# A nanobody against a bacterial GIY-YIG domain protein

The surface this nanobody covered in the models had two parts. Its CDR3 loop lay against a target strand and a neighbouring loop and helix, while CDR1, CDR2 and some framework residues followed a helical stretch toward the target's C-terminus. Structures and outcomes alike were computed, and nothing was measured.

The target, a bacterial GIY-YIG domain-containing protein: MFYIYVLESLKNDSLYIGWTTDLKKRLQEHNQGLNLSTKRHKPWKLIYYEACLNKKDAARREKWLKSTHGWRMFKARIREYVHEKSKDLNRNSTTG

The starting nanobody: QVQLVESVGGLVQPGDSLRLSCAASGPVLSIDIMAWFRQVPGKEREFVSHILWDGRTRYADSVEGRFTISRDSAKRTVYLQMNTLAPEDTAAYYCAAKYAYLDSDGLIRRKWSWGQGTLVTVSS

In silico complex, binder last:
């Protein structure tokens, strides 16, 4: 089983999209700072995943989610989660 | 980086209307929120209104029913229609946008950008 997953940084709202065969292990590795791209933004929260049986389908899906069109479709897929995060405007810093 | 340009504000009398606009430019993956804030000198910046990527809107209690936020997605422009203005609405009004972009490390980053602000004065 191949998982395409989306992580959200608890530090700064950054998102990471990847794929793996083992979600729990991969999340632990990101949070232990073992991934060069993600270590500066730990800790990470898993917010979404998809599963499929073929590695090439997983890799193509990951790439598509990072495109403008795929990103738009992903936001629509989790629109209620995205909406809840936007309520932070009343709590956000005036400096950005 | 996204740049925001607000329309010129104005000096108006109580009961008057004024419409502000703000245009966003620059490369992005998405613009997730467009919003208006205001600040009276010596006070904290306060939320006025926002419009989300899916069209949902919110208003501060102090302006609900009097102010209307809208957008033109093709022009990446947000508007604030301010009706029934009162002296307490006098402030610097700031346009803000929260946007997503793909950084050089392959992360999707989200960031706020702010306009320079425009003064609205409602005479007492």
């Amino acid at each position: 089983m191949f998982y395409i997953y989306v992580l959200e940084s608890l530090k700064n709202d950054s998102l990471y999209i990847g794929w793996t065969t083992d979600l729990k292990k991969r999340l632990q590795e990101h949070n232990q700072g073992l991934n060069l791209s993600t270590k500066r933004h730990k800790p990470w929260k898993l917010i979404y995943y998809e599963a499929c049986l073929n590695k090439k389908d997983a890799a193509r899906r990951e790439k598509w989610l990072k495109s403008t069109h795929g990103w738009r479709m992903f936001k629509a897929r989790i629109r209620e989660y995205v909406h809840e995060k936007s309520k932070d405007l009343n709590r956000n810093s005036t400096t950005g | 980086q996204v740049q925001l340009v607000e329309s010129v504000g104005g000096l108006v009398q109580p009961g008057d209307s004024l419409r502000l606009s703000c245009a966003a430019s620059g490369p992005v993956l998405s613009i997730d929120i467009m919003a208006w804030f205001r600040q009276v000198p010596g006070k904290e910046r306060e939320f006025v209104s926002h419009i989300l990527w899916d069209g949902r809107t919110r208003y501060a209690d102090s302006v609900e029913g009097r102010f209307t936020i809208s957008r033109d997605s093709a022009k990446r422009t947000v508007y604030l229609q301010m009706n029934t203005l009162a002296p307490e609405d006098t402030a610097a009004y700031y346009c803000a946008a929260k946007y997503a972009y793909l950084d050089s490390d392959g992360l999707i980053r989200r960031k706020w950008s702010w306009g320079q602000g425009t003064l609205v004065t409602v005479s007492s």

Numbering runs sequentially along each chain, without an antibody scheme. Every replacement was made in the binder, on the running best, initially the starting nanobody.

## The helical face and the strand

The first design was Arg56Glu + Arg109Asn + Arg110Asn. Arg56 had touched target His83 and paired with Glu80 near the like-charged Arg79; Arg109 hydrogen-bonded to target Ser14, and Arg110 bound target Glu8 and Asp13. Predicted affinity stayed about the same, so the start was retained. The His83 and Ser14 contacts survived, and binder Asp54 gained a salt bridge to target Arg79, perhaps offsetting those lost.

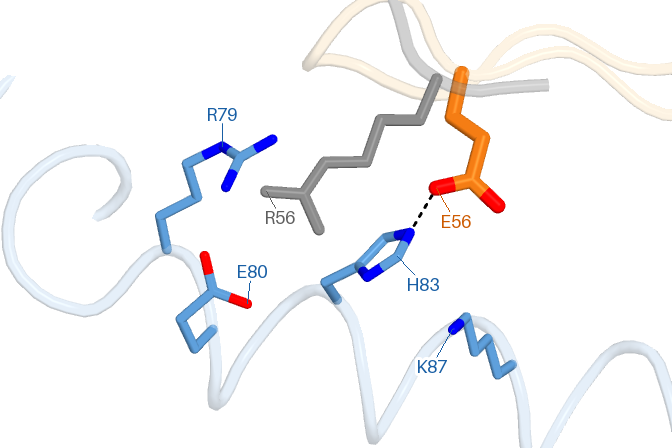
Arg56Glu beside target Arg79, Glu80, His83 and Lys87, with the old side chain gray, the new one orange and target residues blue. Throughout, dashed lines are the polar contacts of just the one model drawn; the text follows the consensus of the predictions, so the two can differ.

## CDR3 around target Tyr16

Leu107Ile altered a side chain resting on target Tyr16, Ser37, His41 and Trp44. Predicted affinity moved upward, and this became the running best. Ile107 kept the aromatic contacts and exchanged Ser37 for Thr38, while binder Arg109 reached target His41. Isoleucine branches closer to the backbone than leucine, which probably suited this hollow.

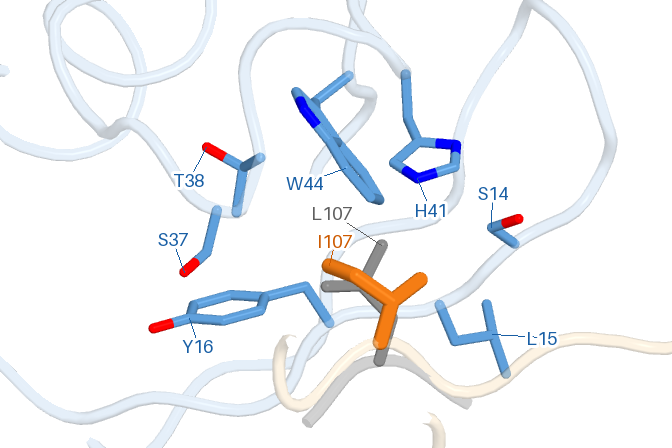
Leu107Ile among target Tyr16, Ser37, Thr38, His41 and Trp44.

Ile107Gln + Arg110Leu changed that isoleucine and an arginine that now only grazed target Asp13 and Leu15. Our model estimated that the pair greatly diminished binding, and it was dropped. Gln107 retained only target Tyr16, although Leu110 gained a backbone hydrogen bond to Asp13. A polar amide in an aromatic hollow was the likelier culprit, but it was not tested alone.

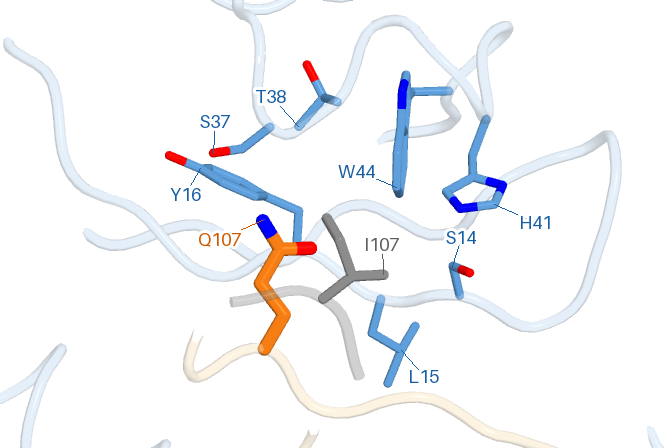
Ile107Gln with target Tyr16, Thr38, His41 and Trp44.

Ala100Tyr + Ile107Tyr + Ile108Phe came next. Ala100 had brushed target Trp71, Ile107 occupied the hollow, and Ile108 lay against target Leu15, Ile17 and Trp71, with a backbone hydrogen bond to Leu15. Predicted affinity went down sharply, and the design was discarded. The model could not place the binder reliably, so crowding by the added rings was only a guess.

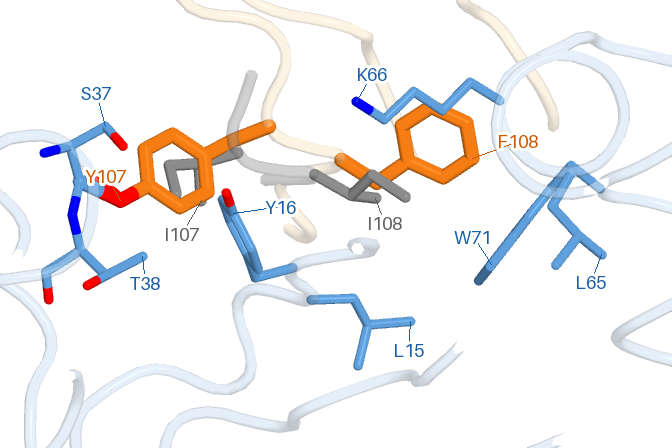
Ile107Tyr + Ile108Phe with target Leu15, Tyr16, Ser37, Thr38 and Trp71.

In Leu52Gly + Arg58Lys + Ile107Glu, the hollow's isoleucine changed alongside Leu52, which touched target His83, and Arg58, which skimmed target Asn90. Modelled affinity moved far downward, leaving the running best in place. Gly52 lost contact and Lys58 stayed marginal. Glu107 hydrogen-bonded to target Ser14 and His41 but left Tyr16 and Thr38. Lost nonpolar packing at either 52 or 107 could have been responsible.

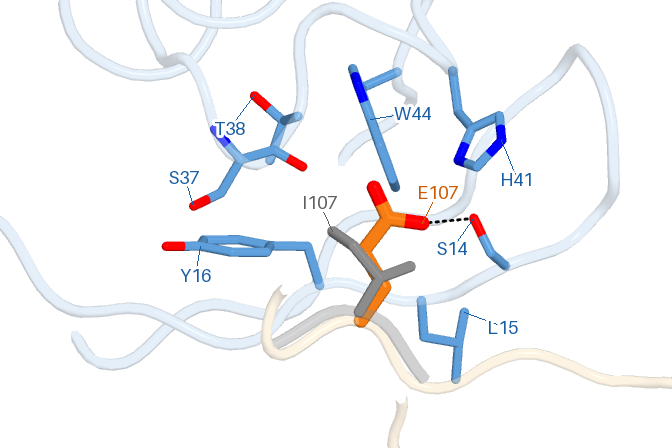
Ile107Glu with target Ser14, Tyr16, Thr38, His41 and Trp44.

## Target His83 and the strand edge

Arg56His replaced the arginine that contacted target His83 and Glu80 near Arg79. Our model estimated little change in binding, and it was not kept. His56 still leaned on His83, and binder Asp54 took over hydrogen bonding to it. Losing an attraction and a repulsion together may have evened out.

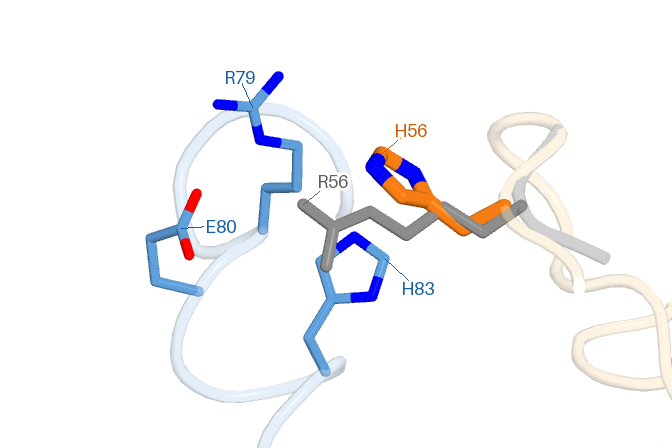
Arg56His beside target Arg79, Glu80 and His83.

Ile108Leu + Arg110Leu altered the isoleucine lying on target Leu15, Ile17 and Trp71, and the arginine grazing Asp13 and Leu15. Predicted affinity went down, and neither was adopted. Leu108 preserved the backbone hydrogen bond but lost Ile17, Leu110 stayed marginal, and binder Ile107 lost target Trp44. The different branching at 108 may have unsettled its neighbour.

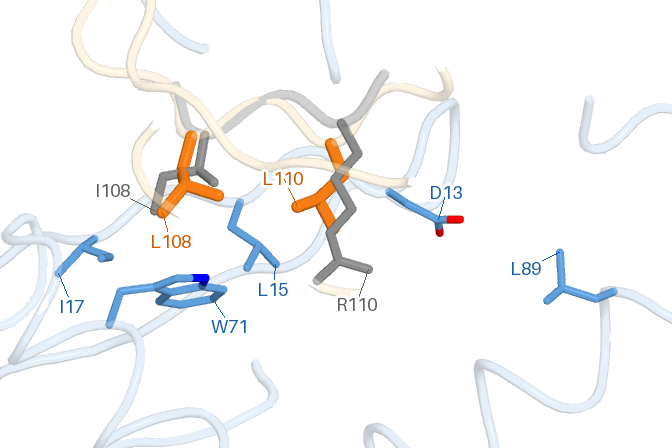
Ile108Leu + Arg110Leu with target Asp13, Leu15, Ile17 and Trp71.

## CDR2 and the margins of the site

His50Leu changed a residue in faint contact with target Asn90. Computed affinity scarcely moved, and histidine stayed. Leu50 settled against target Leu89, a chemically sensible match that apparently added little.

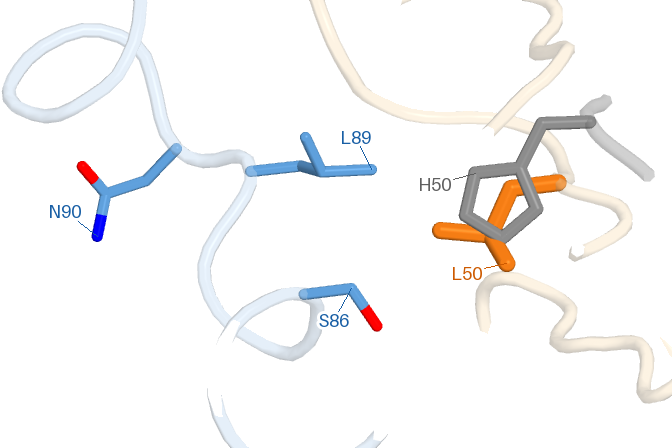
His50Leu near target Ser86, Leu89 and Asn90.

Asp54Gly + Asp105Glu altered acids that lightly touched target Arg79 and Ser37, respectively. Our model estimated essentially unchanged binding, so the pair was set aside. Gly54 made no steady contact, while Glu105 gained a salt bridge to target Arg40 and a backbone hydrogen bond to Ser37. Binder Arg56 lost its pairing with target Glu80, so gains and losses may have balanced.

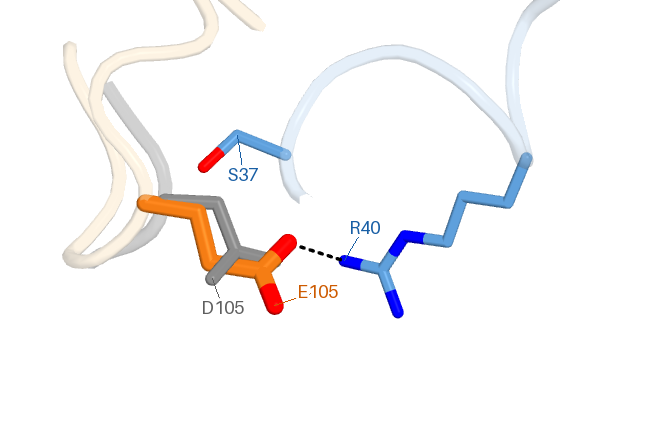
Asp105Glu beside target Ser37 and Arg40.

Arg58Ala shortened the side chain that skimmed target Asn90. Predicted affinity stayed about level, and the running best stood. Ala58 had no lasting contact, while binder His50 hydrogen-bonded to Asn90. The arginine had probably contributed little.

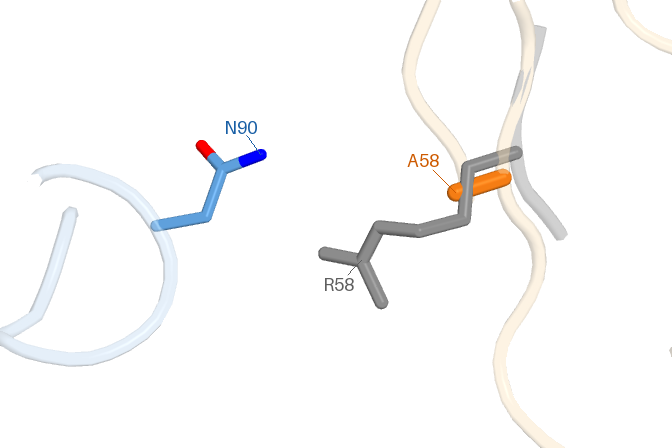
Arg58Ala near target Asn90.

Leu29Glu + Arg56Tyr replaced a leucine touching target Trp71 and the arginine beside target Arg79, Glu80 and His83. Modelled affinity moved upward, making this the running best. Glu29 had no steady partner. Tyr56 lay against His83, binder Asp54 hydrogen-bonded to that histidine, and binder His50 and Leu52 reached target Ser86. A broad ring may suit His83, but His56 had made similar contacts without a gain, and neither replacement was isolated.

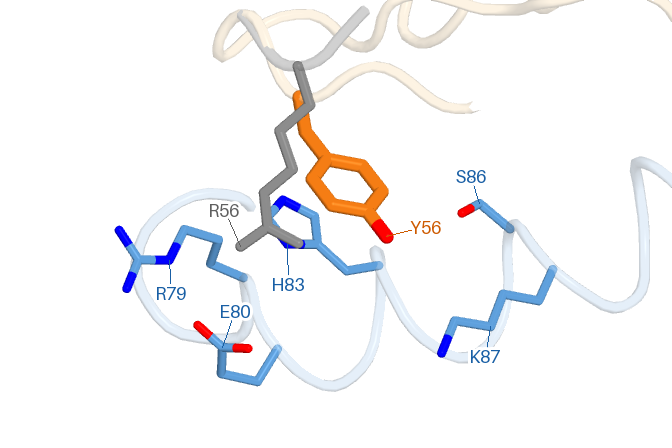
Arg56Tyr with target Arg79, Glu80, His83, Ser86 and Lys87.

## Charged residues around the interface

In Tyr56Leu + Leu102Phe + Asp103Leu, the tyrosine had rested on target His83, Leu102 had brushed target Lys66, and Asp103 had formed a salt bridge with target Arg40. Our model estimated diminished binding, and the design was dropped. Leu56 still touched His83, and Phe102 spread across target Lys66, Ser67, Thr68 and Trp71. However, Leu103 lost contact, and binder Asp105 also lost its bridge to Arg40. Those losses plausibly outweighed the added packing.

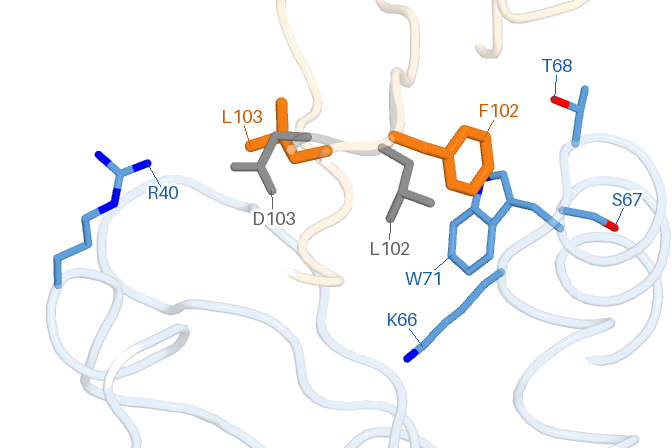
Leu102Phe + Asp103Leu with target Arg40, Lys66, Ser67, Thr68 and Trp71.

Arg58Asn + Arg110Leu + Lys111Glu removed positive charges. By then Arg58 touched target Lys87, Arg110 paired with target Glu8 and touched Leu15, and Lys111 had no steady partner. Predicted affinity went up, and this became the running best. Asn58 hydrogen-bonded to target Ser86, including its backbone, Leu110 rested on target Asp13, and Glu111 remained free. The new hydrogen bonds, or less repulsion from a basic target, may have helped. Arg110Leu had also appeared in designs that fared worse, so its own effect remained unknown.

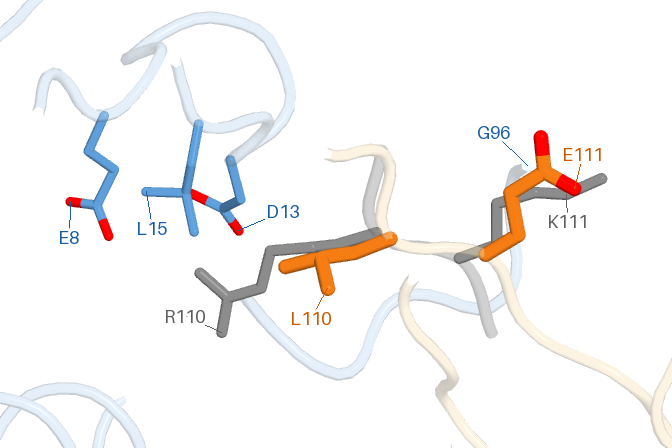
Arg110Leu + Lys111Glu with target Glu8, Asp13 and Leu15.

## The CDR1 and CDR3 contacts

Asp32His replaced an acid that formed a salt bridge with target Lys75. Computed affinity hardly moved, and aspartate was retained. His32 only grazed target Lys75 and Val82, suggesting that the bridge was worth little.

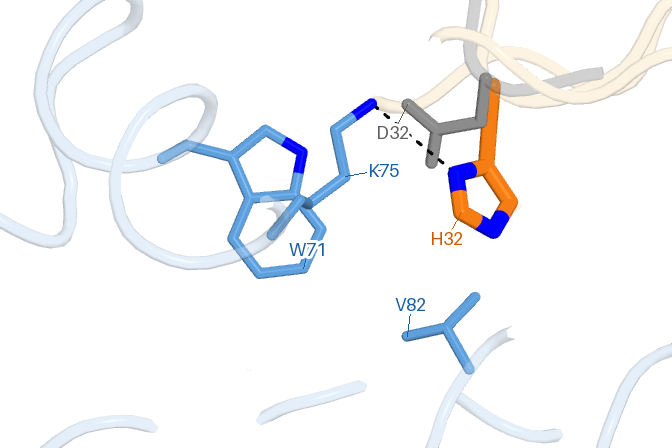
Asp32His near target Trp71, Lys75 and Val82.

Ile107Trp enlarged the residue nestled among target Tyr16, Thr38, His41 and Trp44. Our model estimated greatly diminished binding, so isoleucine stayed. Trp107 kept the aromatic neighbours, lost Thr38 and reached target Ser14 and Leu15. Despite its wider reach, the ring was probably too bulky to seat well.

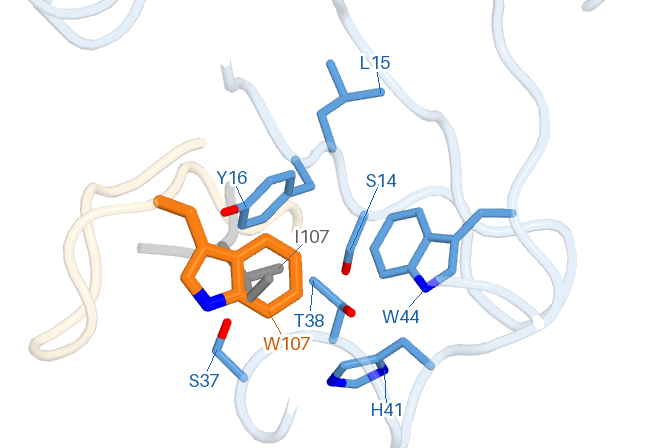
Ile107Trp with target Ser14, Leu15, Tyr16, Thr38, His41 and Trp44.

Ile31Val trimmed a residue in slight contact with target Lys75. Predicted affinity stayed about the same, and it was not carried forward. Val31 was equally peripheral, which probably explained the indifference.

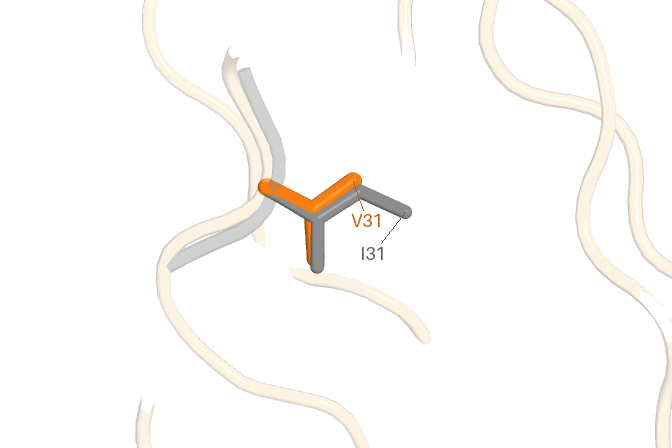
Ile31Val, with no target residue close enough to be drawn.

## What this target asks of a binder

The best design overall carried Leu29Glu + Arg56Tyr + Arg58Asn + Leu107Ile + Arg110Leu + Lys111Glu. Its predicted binding was far better than the start's, and its interface was modelled with confidence.

Its sequence: QVQLVESVGGLVQPGDSLRLSCAASGPVESIDIMAWFRQVPGKEREFVSHILWDGYTNYADSVEGRFTISRDSAKRTVYLQMNTLAPEDTAAYYCAAKYAYLDSDGIIRLEWSWGQGTLVTVSS

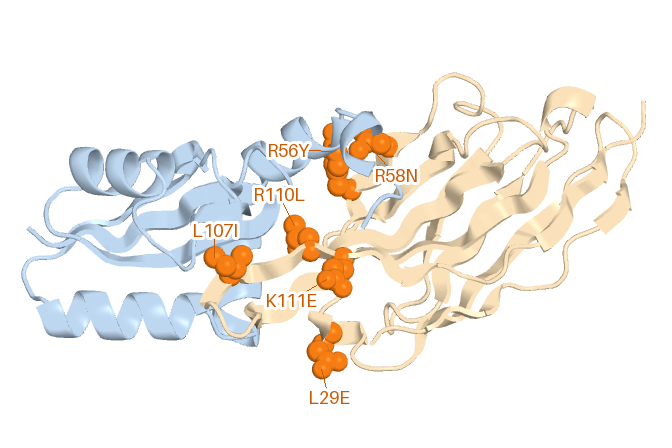
The whole final complex, with the target pale blue, the binder pale orange and side chains that differ from the start as orange spheres.

The predictions most clearly favored a compact, branched, nonpolar side chain at binder position 107, where isoleucine fitted among target Tyr16, Thr38, His41 and Trp44. With less certainty, they favored Ile108 against target Leu15, Ile17 and Trp71, and acids at binder 103 and 105 facing target Arg40.

Along the helical face, the favored combination put Tyr56 on target His83 and a short polar Asn58 at target Ser86, though both arrived with other replacements. Binder Leu52, Trp53 and Phe47 supplied further packing, while positions 31, 32 and 50 tolerated the alternatives tried.

The predictions argued against bulky rings at 107 and, from combined replacements only, against polar or charged groups there, reshaping Ile108, or giving up the Arg40 salt bridges. They favored a close fit in the hollow over a wider spread of contacts.